The surface this antibody covers is part strand and part loop. Short β-strands offer threonines, a valine and arginines, and beside them lie loops and a stretch of chain near the C-terminus. The target is a ferrous iron transporter FeoA-like domain-containing protein, and the binder is an Fv, a pair of heavy and light variable domains.

Target sequence: MTLLNELPIGATARVTGYSDRNDPSRRRLLSMGLTPGAVVTVTRRAPLGDPVELTLRGTALCLRREEARIVTVEPLTETLPA

Starting design: VH: QVQLQESGPGLVKPSETLSLTCTVSGFSVSKYFLHWVRQAPGKGLEWLGVILLAEYTEYNTPFTSRLTISVDTSKNQFSLKLSSVTAADTAVYYCARLSRKAFDHWGQGTLVTVSS VL: EIVLTQSPDFQSVTPKEKVTITCRASQSVHNNLHWYQQKPDQSPKLLIKHISTSASGIPSRFSGSGSGTDFTLTINSLEAEDAATYYCQQNLGLQGTFGQGTKLEIK

Co-folded model of the target and the binder:
Amino acid sequence: MTLLNELPIGATARVTGYSDRNDPSRRRLLSMGLTPGAVVTVTRRAPLGDPVELTLRGTALCLRREEARIVTVEPLTETLPA
Amino acid sequence: QVQLQESGPGLVKPSETLSLTCTVSGFSVSKYFLHWVRQAPGKGLEWLGVILLAEYTEYNTPFTSRLTISVDTSKNQFSLKLSSVTAADTAVYYCARLSRKAFDHWGQGTLVTVSS
Amino acid sequence: EIVLTQSPDFQSVTPKEKVTITCRASQSVHNNLHWYQQKPDQSPKLLIKHISTSASGIPSRFSGSGSGTDFTLTINSLEAEDAATYYCQQNLGLQGTFGQGTKLEIK
């Protein structure tokens, strides 16, 4: 299980859900389009991981670290041959 | 060896749909990020869109209403359809494979002319 | 949208000379900046990836440098076969963009 705040700059991932369904930010993040199946790419982050900027369908979103850490993701990478 | 090759009609009438297929070998279309790029005569390279892992597509903003990229995994092919074409869509069309963020392999390109 | 601006658009050069091509990004692309060579009537070929890493089979006279927003492709001793158009390209997000191109011709 990978959290959105763990992704490096340039990484693409699919949202799988939320690690804390009771977090007050969850509803807001869902309304911004961070729903299961959404594909995001991390475009900027500070060394401490706050804030995290990403793109979703070409739109830039900026998240706080505490928001990004409740979003679960599946990294999407090409499958390189051995 | 990795290869990509574009195919399709070289002449398309205005207002019709441009349809191209990229046939790949040496890798699976389902395991890479695969792109279409075009180049109008005498002009630079223009990114059109991507299909990643045979599932998710994303298109360059001016093309979102006209462009469809799809995949046929059984034939190891991915395709481009551009609707409502005009003379401005005349270009050489390339398919390309992304690996570690760079286009490491390109097709040979195919010229599509939009003309009455 | 990230815009890449190359300089110069065109350069006429003598063999054996050092050639420098620049690429400026409208915002930081970090290390996601790559260079391609396109000879007449050919598809583009990857030269340099991630600012400075040569692609397989690329002659050592080609090198890349830079960081963030300002990048340079250098050809240390130009050969006649290097007459081509050169493009920088960024791929920070899924939407890659290309510079407008730099055409090199031999005097």
């Amino acid at each position: 299980m990978t959290l959105l705040n763990e992704l490096p700059i340039g990484a693409t991932a699919r949202v799988t859900g939320y690690s804390d369904r009771n977090d007050p930010s969850r509803r807001r993040l869902l309304s911004m389009g961070l729903t299961p199946g959404a594909v995001v790419t991390v475009t900027r982050r500070a060394p401490l991981g706050d804030p995290v900027e990403l793109t979703l369908r070409g739109t830039a979103l900026c998240l706080r670290r505490e928001e990004a850490r409740i979003v679960t993701v599946e990294p999407l990478t090409e499958t390189l041959p051995a | 060896q990795v290869q990509l090759q574009e195919s399709g009609p070289g002449l398309v009438k205005p207002s019709e749909t441009l349809s191209l297929t990229c046939t790949v070998s040496g890798f699976s279309v389902s395991k890479y990020f695969l792109h279409w790029v075009r180049q109008a005569p005498g002009k630079g390279l223009e990114w059109l869109g991507v299909i990643l892992l045979a599932e998710y597509t994303e298109y360059n903003t001016p093309f979102t209403s006209r462009l469809t990229i799809s995949v046929d995994t059984s034939k190891n092919q991915f395709s481009l359809k551009l609707s409502s074409v005009t003379a401005a869509d005349t270009a050489v069309y390339y398919c390309a494979r992304l690996s570690r963020k760079a286009f490491d392999h390109w097709g040979q390109g195919t010229l599509v002319t939009v003309s009455s | 949208e990230i815009v890449l601006t190359q300089s110069p658009d065109f350069q006429s050069v003598t063999p054996k000379e050092k050639v420098t091509i620049t690429c400026r990004a409208s915002q930081s692309v970090h290390n996601n900046l790559h260079w391609y060579q396109q000879k007449p009537d050919q598809s583009p070929k990857l030269l340099i990836k991630h600012i400075s890493t040569s692609a397989s089979g690329i002659p050592s006279r080609f090198s890349g440098s830079g960081s963030g927003t300002d990048f340079t492709l250098t050809i240390n001793s130009l050969e006649a076969e290097d007459a081509a158009t050169y493009y920088c390209q960024q791929n920070l997000g899924l939407q890659g963009t290309f510079g407008q191109g730099t055409k090199l011709e031999i005097k």

Every structure here came from a model, and the effects on binding were computed from those interfaces, not measured. Antibody residues are marked heavy or light and numbered sequentially along each chain, with no antibody numbering scheme. Each round's variant was built on the best design so far and compared with it.

Round 1 combined S to R at heavy position 99 with L to S at light position 92, and predicted binding was reduced. Heavy S99, in CDR-H3, had only grazed the target's E78 and L80, while light L92, in CDR-L3, had rested against target T43. The variant could not be placed reliably on the target, and the loss could not be assigned to either replacement. Neither was kept.

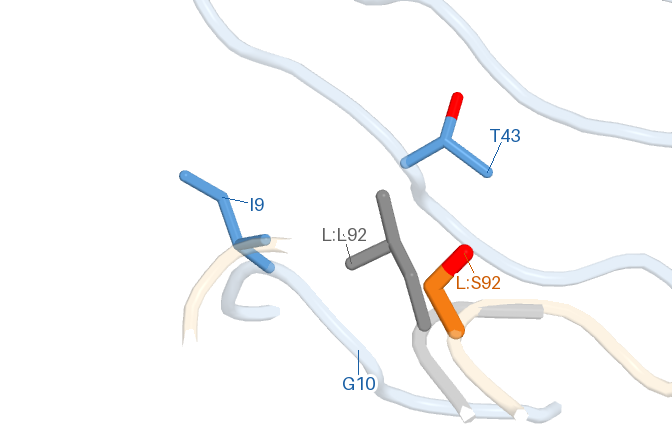
L to S at light position 92 beside target I9, G10 and T43, with the old side chain in gray, the new one in orange and target residues in blue. Dashes in these pictures mark polar contacts in a single prediction; some don't hold up in repeat predictions, and the text doesn't count them.

In round 2, F to W at heavy position 33 left predicted binding essentially unchanged. This CDR-H1 phenylalanine had leaned on target T77, and the larger indole reached T12, L76 and E78 instead. Heavy E58 met target R57, and heavy K101 gained a backbone hydrogen bond to target E78. However, heavy K31 lost its backbone pairing with target T79, and heavy Y32 came away from E78. The gains and losses may have cancelled, and the starting design stayed.

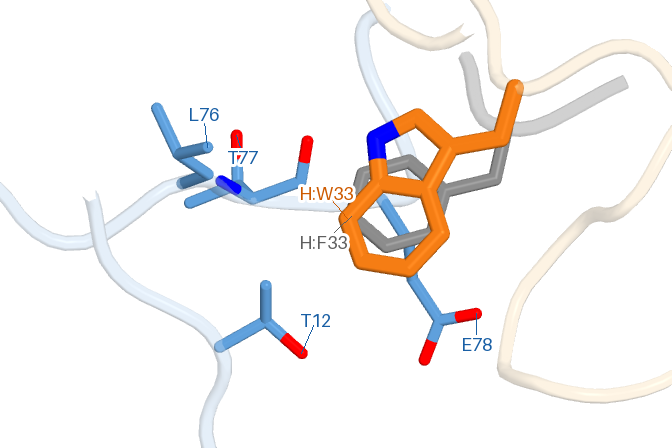
F to W at heavy position 33, with target T12, L76, T77 and E78.

Round 3, L to Y at light position 92, gave a much poorer predicted binder. Leucine had sat against target T43, but no trustworthy model of the complex emerged with tyrosine. A long, rigid ring may not fit where the leucine did, although there were no contacts to confirm this. Leucine was retained.

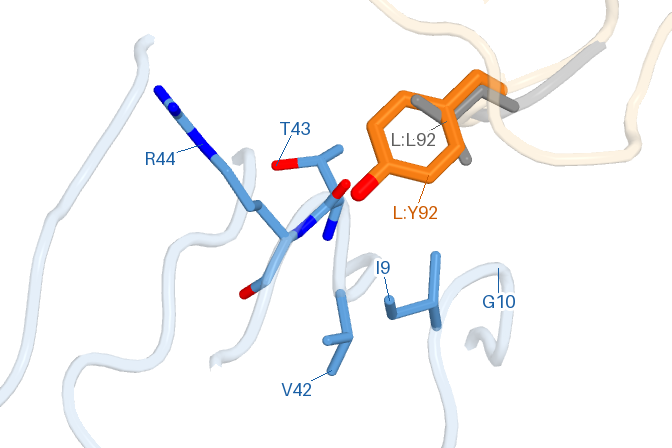
L to Y at light position 92, laid onto the earlier design's pose, with target I9, G10, V42, T43 and R44.

With L to F at light position 94 in round 4, computed binding went down sharply. This CDR-L3 leucine had made only glancing contact with the strand residues T12, V39 and T41 of the target. The variant's placement was uncertain, so crowding by the ring is just one possible cause. The replacement was dropped.

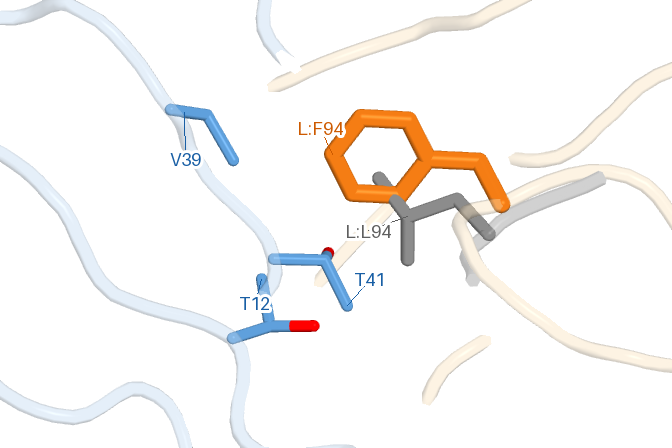
L to F at light position 94, with target T12, V39 and T41.

Round 5 tried L to Q at light position 94, and predicted binding was greatly reduced. Again there was no dependable pose to inspect. Since both an aromatic and a polar replacement fared badly, a medium-sized aliphatic side chain may matter here, perhaps for the shape of the loop. Light L94 stayed.

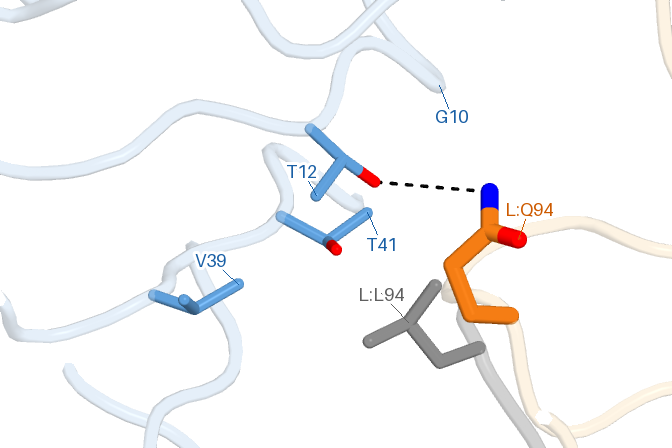
L to Q at light position 94, with target G10, T12, V39 and T41.

Round 6 paired F to W at heavy position 33 with N to Y at light position 32, and the result was a better predicted binder. Light N32, in CDR-L1, had held no lasting contact with the target. Tyrosine lay against target G10 and hydrogen-bonded to the backbone of I9. Glycine has no side chain, so it can let a flat ring come close to the main chain.

Heavy W33 again spanned target T12, L76 and E78. Heavy K31 added a hydrogen bond to target T79, and heavy E58 and L98 met target R57 and E78 respectively, while heavy Y32 left E78 and heavy L53 left L76. Because tryptophan alone had made little difference, the tyrosine probably drove the gain, though the two may have cooperated. Both were carried forward.

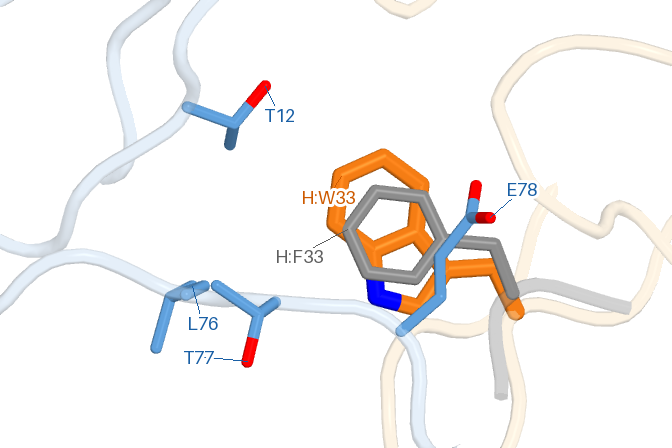
F to W at heavy position 33, with target T12, L76, T77 and E78.

In round 7, Y to E at light position 32 sent computed binding down. Glutamate kept neither the packing against target G10 nor the bond to the I9 backbone, and heavy L98 parted from target E78. A charged carboxylate lacks both the flat face and the donor hydroxyl of tyrosine, which plausibly explains the loss. Tyrosine remained.

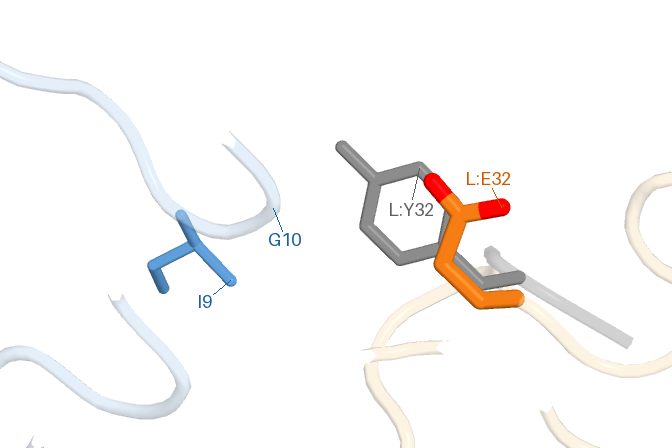
Y to E at light position 32, with target I9 and G10.

Round 8 brought L to T at light position 92, a far poorer predicted binder. Where leucine had packed against target T43, threonine merely skimmed G10, T41, V42 and T43. Light Q27 also lost a hydrogen bond to target R44, and heavy L98 lost touch with target E78. Threonine seems too short to fill the leucine's place, and it was not kept.

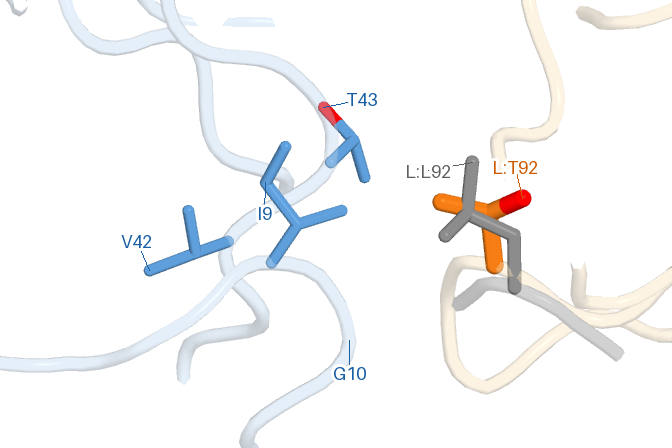
L to T at light position 92, with target I9, G10, V42 and T43.

After W to N at heavy position 33 in round 9, predicted binding was reduced. The indole had covered target T12, L76 and E78, whereas asparagine found no steady partner. Heavy L52 and L53 settled against target L76, but the links from heavy L98 to target E78 and from light Q27 to target R44 disappeared. With phenylalanine and tryptophan about equal, the position appears to favor a large aromatic surface. Tryptophan stayed.

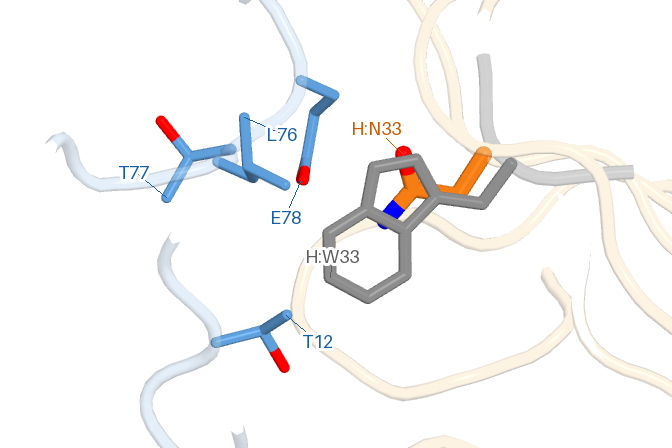
W to N at heavy position 33, with target T12, L76, T77 and E78.

Round 10 tried Y to V at heavy position 32, and computed binding went up. This CDR-H1 tyrosine had lain along target T79, L80 and P81, hydrogen-bonding to the backbone of T79 and L80. Valine only brushed E78, T79 and L80. Heavy K31 also gave up the bond it had added in round 6, and heavy W33 stopped packing against target L76 and E78.

In exchange, heavy F27 met target P81, heavy R97 met L80 and heavy L53 returned to L76. The smaller side chain may have let the target's C-terminal stretch settle against these other residues, so a position's own contacts can be a poor guide to its value. This variant became the best design so far.

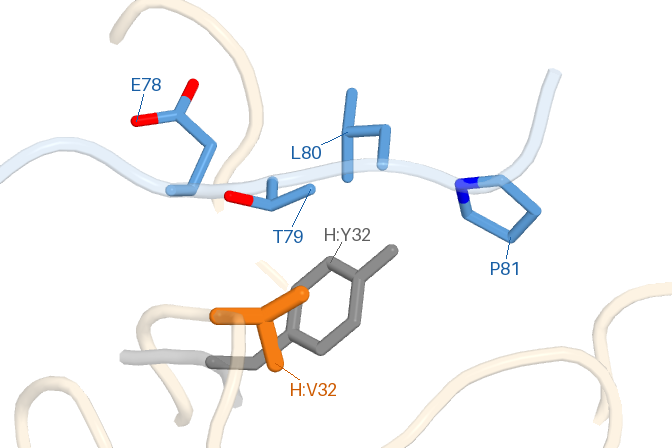
Y to V at heavy position 32, with target E78, T79, L80 and P81.

In round 11, L to A at heavy position 98 improved predicted binding. Neither the leucine, by this stage, nor the alanine held a steady contact with the target, so the effect of this CDR-H3 replacement was probably indirect. Heavy W33 gained a hydrogen bond to the backbone of target L76, while packing was lost between heavy E58 and target R57 and between heavy K101 and target G10. Less bulk may have let the indole adjust, but the contacts do not fully explain the gain. Alanine was carried forward.

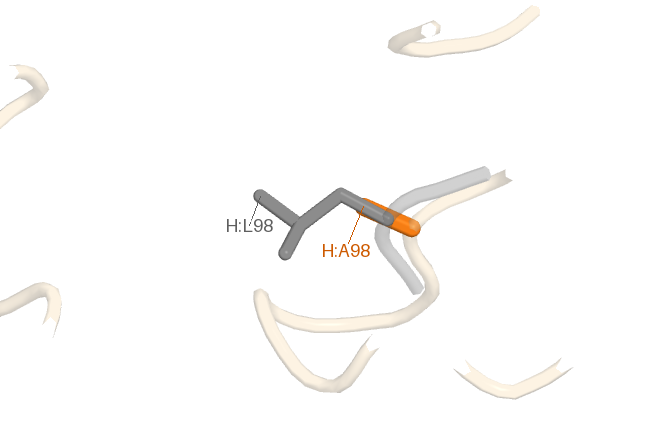
L to A at heavy position 98, with no target residue close enough to be drawn.

Round 12, L to N at heavy position 52, produced a much poorer predicted binder. The CDR-H2 leucine had lightly touched target T12 and L76, and asparagine still grazed L76. The larger changes were in CDR-H1. Heavy W33 switched its hydrogen bond from the backbone of target L76 to that of T77, packing against L76 instead, and heavy K31 lost both its backbone pairing and its packing with target T79. Leucine may help hold these neighbors in register, and it was retained.

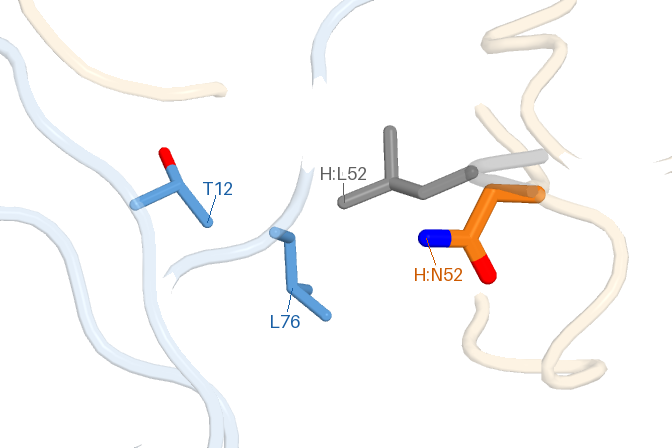
L to N at heavy position 52, with target T12 and L76.

With Q to Y at light position 27 in round 13, computed binding stayed about level. The CDR-L1 glutamine had scarcely reached target R44, whereas tyrosine lay against it and formed a hydrogen bond. The contacts do not explain why this brought no clear benefit. Glutamine stayed.

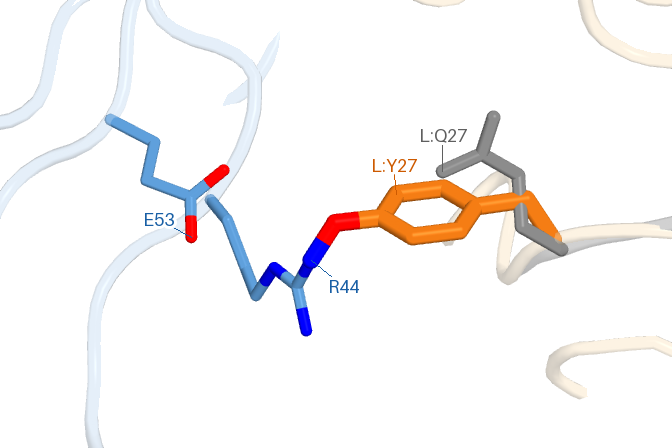
Q to Y at light position 27, with target R44 and E53.

Round 14 tested L to N at light position 92, and computed binding went down. Asparagine preserved the packing against target T43 and added a hydrogen bond to its backbone. That bond may not have repaid the cost of taking an amide out of water and giving up leucine's nonpolar surface. The replacement was set aside.

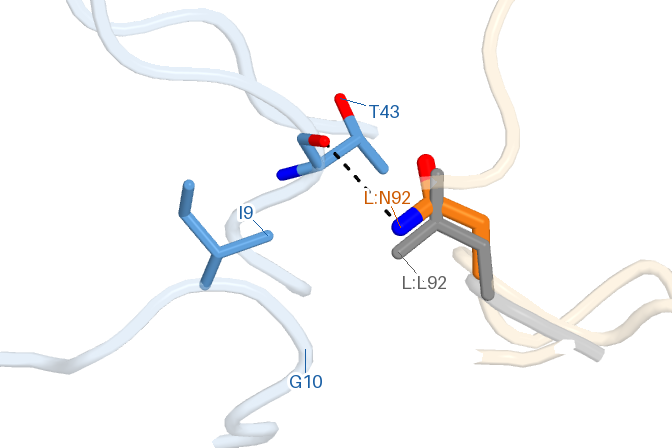
L to N at light position 92, with target I9, G10 and T43.

In round 15, K to R at heavy position 101 gave a poorer predicted binder. The CDR-H3 lysine had hydrogen-bonded to the backbone of target G10. Arginine kept that bond and the positive charge, and also bonded to target T12, so the contacts leave the decline unexplained. Its broader head group might fit less comfortably. Lysine was kept.

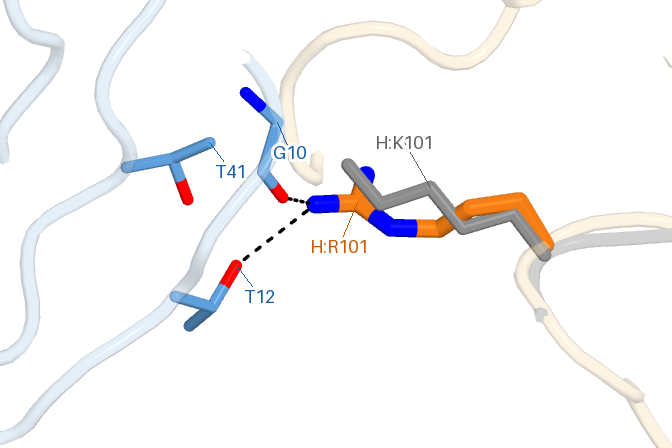
K to R at heavy position 101, with target G10, T12 and T41.

Round 16 brought Y to L at heavy position 56, and predicted binding was strongly reduced. The CDR-H2 tyrosine had rested on target V39 and R57 and hydrogen-bonded to R57. Leucine touched R14, V39 and L76 but let go of R57. Elsewhere, heavy W33 gained packing against target L76, and light Y32 lost its packing against target I9. A ring with a hydroxyl suits an arginine partner, and the new packing apparently could not replace it. Tyrosine stayed.

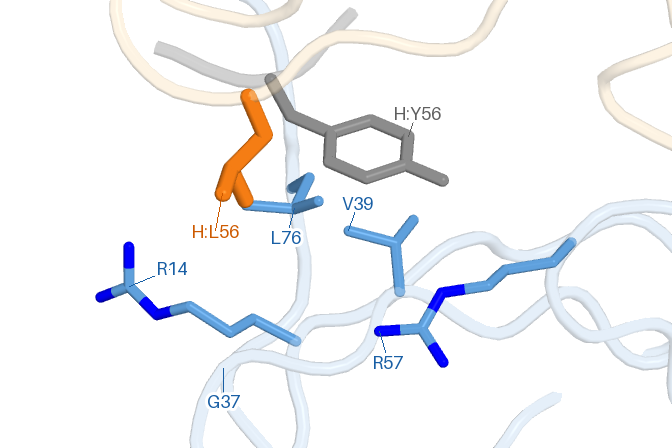
Y to L at heavy position 56, with target R14, G37, V39, R57 and L76.

The best design overall was the one from round 11, a far better predicted binder than the start, with a confidently modelled interface. It carried Y to V at heavy position 32, F to W at heavy position 33, L to A at heavy position 98 and N to Y at light position 32.

Final design: VH: QVQLQESGPGLVKPSETLSLTCTVSGFSVSKVWLHWVRQAPGKGLEWLGVILLAEYTEYNTPFTSRLTISVDTSKNQFSLKLSSVTAADTAVYYCARASRKAFDHWGQGTLVTVSS VL: EIVLTQSPDFQSVTPKEKVTITCRASQSVHNYLHWYQQKPDQSPKLLIKHISTSASGIPSRFSGSGSGTDFTLTINSLEAEDAATYYCQQNLGLQGTFGQGTKLEIK

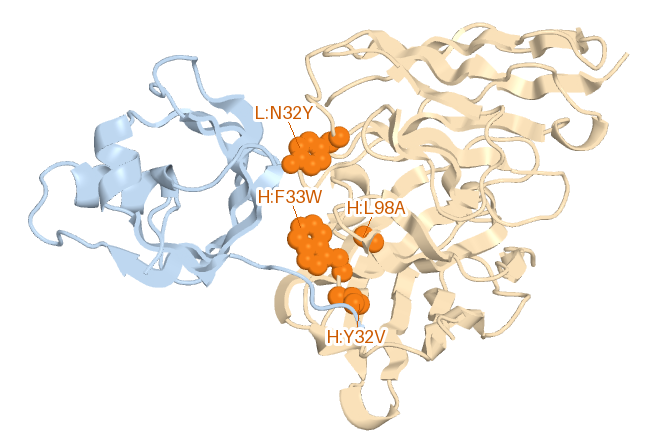
The whole final complex, with the target in pale blue, the binder in pale orange and the side chains that differ from the start as orange spheres.

Against this target, the predictions favor well-placed aromatic residues: tyrosine at light 32 against target I9 and G10, tyrosine at heavy 56 against target V39 and R57, and a large ring at heavy 33 near target T12 and L76. They favor leucine at light 92, against target T43, and also at light 94 and heavy 52, despite the faint contacts there. The modelled interface further rests on hydrogen bonds involving backbone, from heavy K31, R100 and K101 to target T79, E78 and G10 respectively, and on a salt bridge from heavy E55 to target R14.

Smaller side chains are favored at heavy 32 and 98, with heavy F27, L53 and R97 packing along the target's C-terminal stretch. The predictions argue against removing the key rings, making the favored leucines polar, putting aromatics at light 92 or 94, or exchanging heavy K101 for arginine. They also give no reason to pursue an extra hydrogen bond for its own sake, since those added at light 27, light 92 and heavy 101 left computed binding level or lower.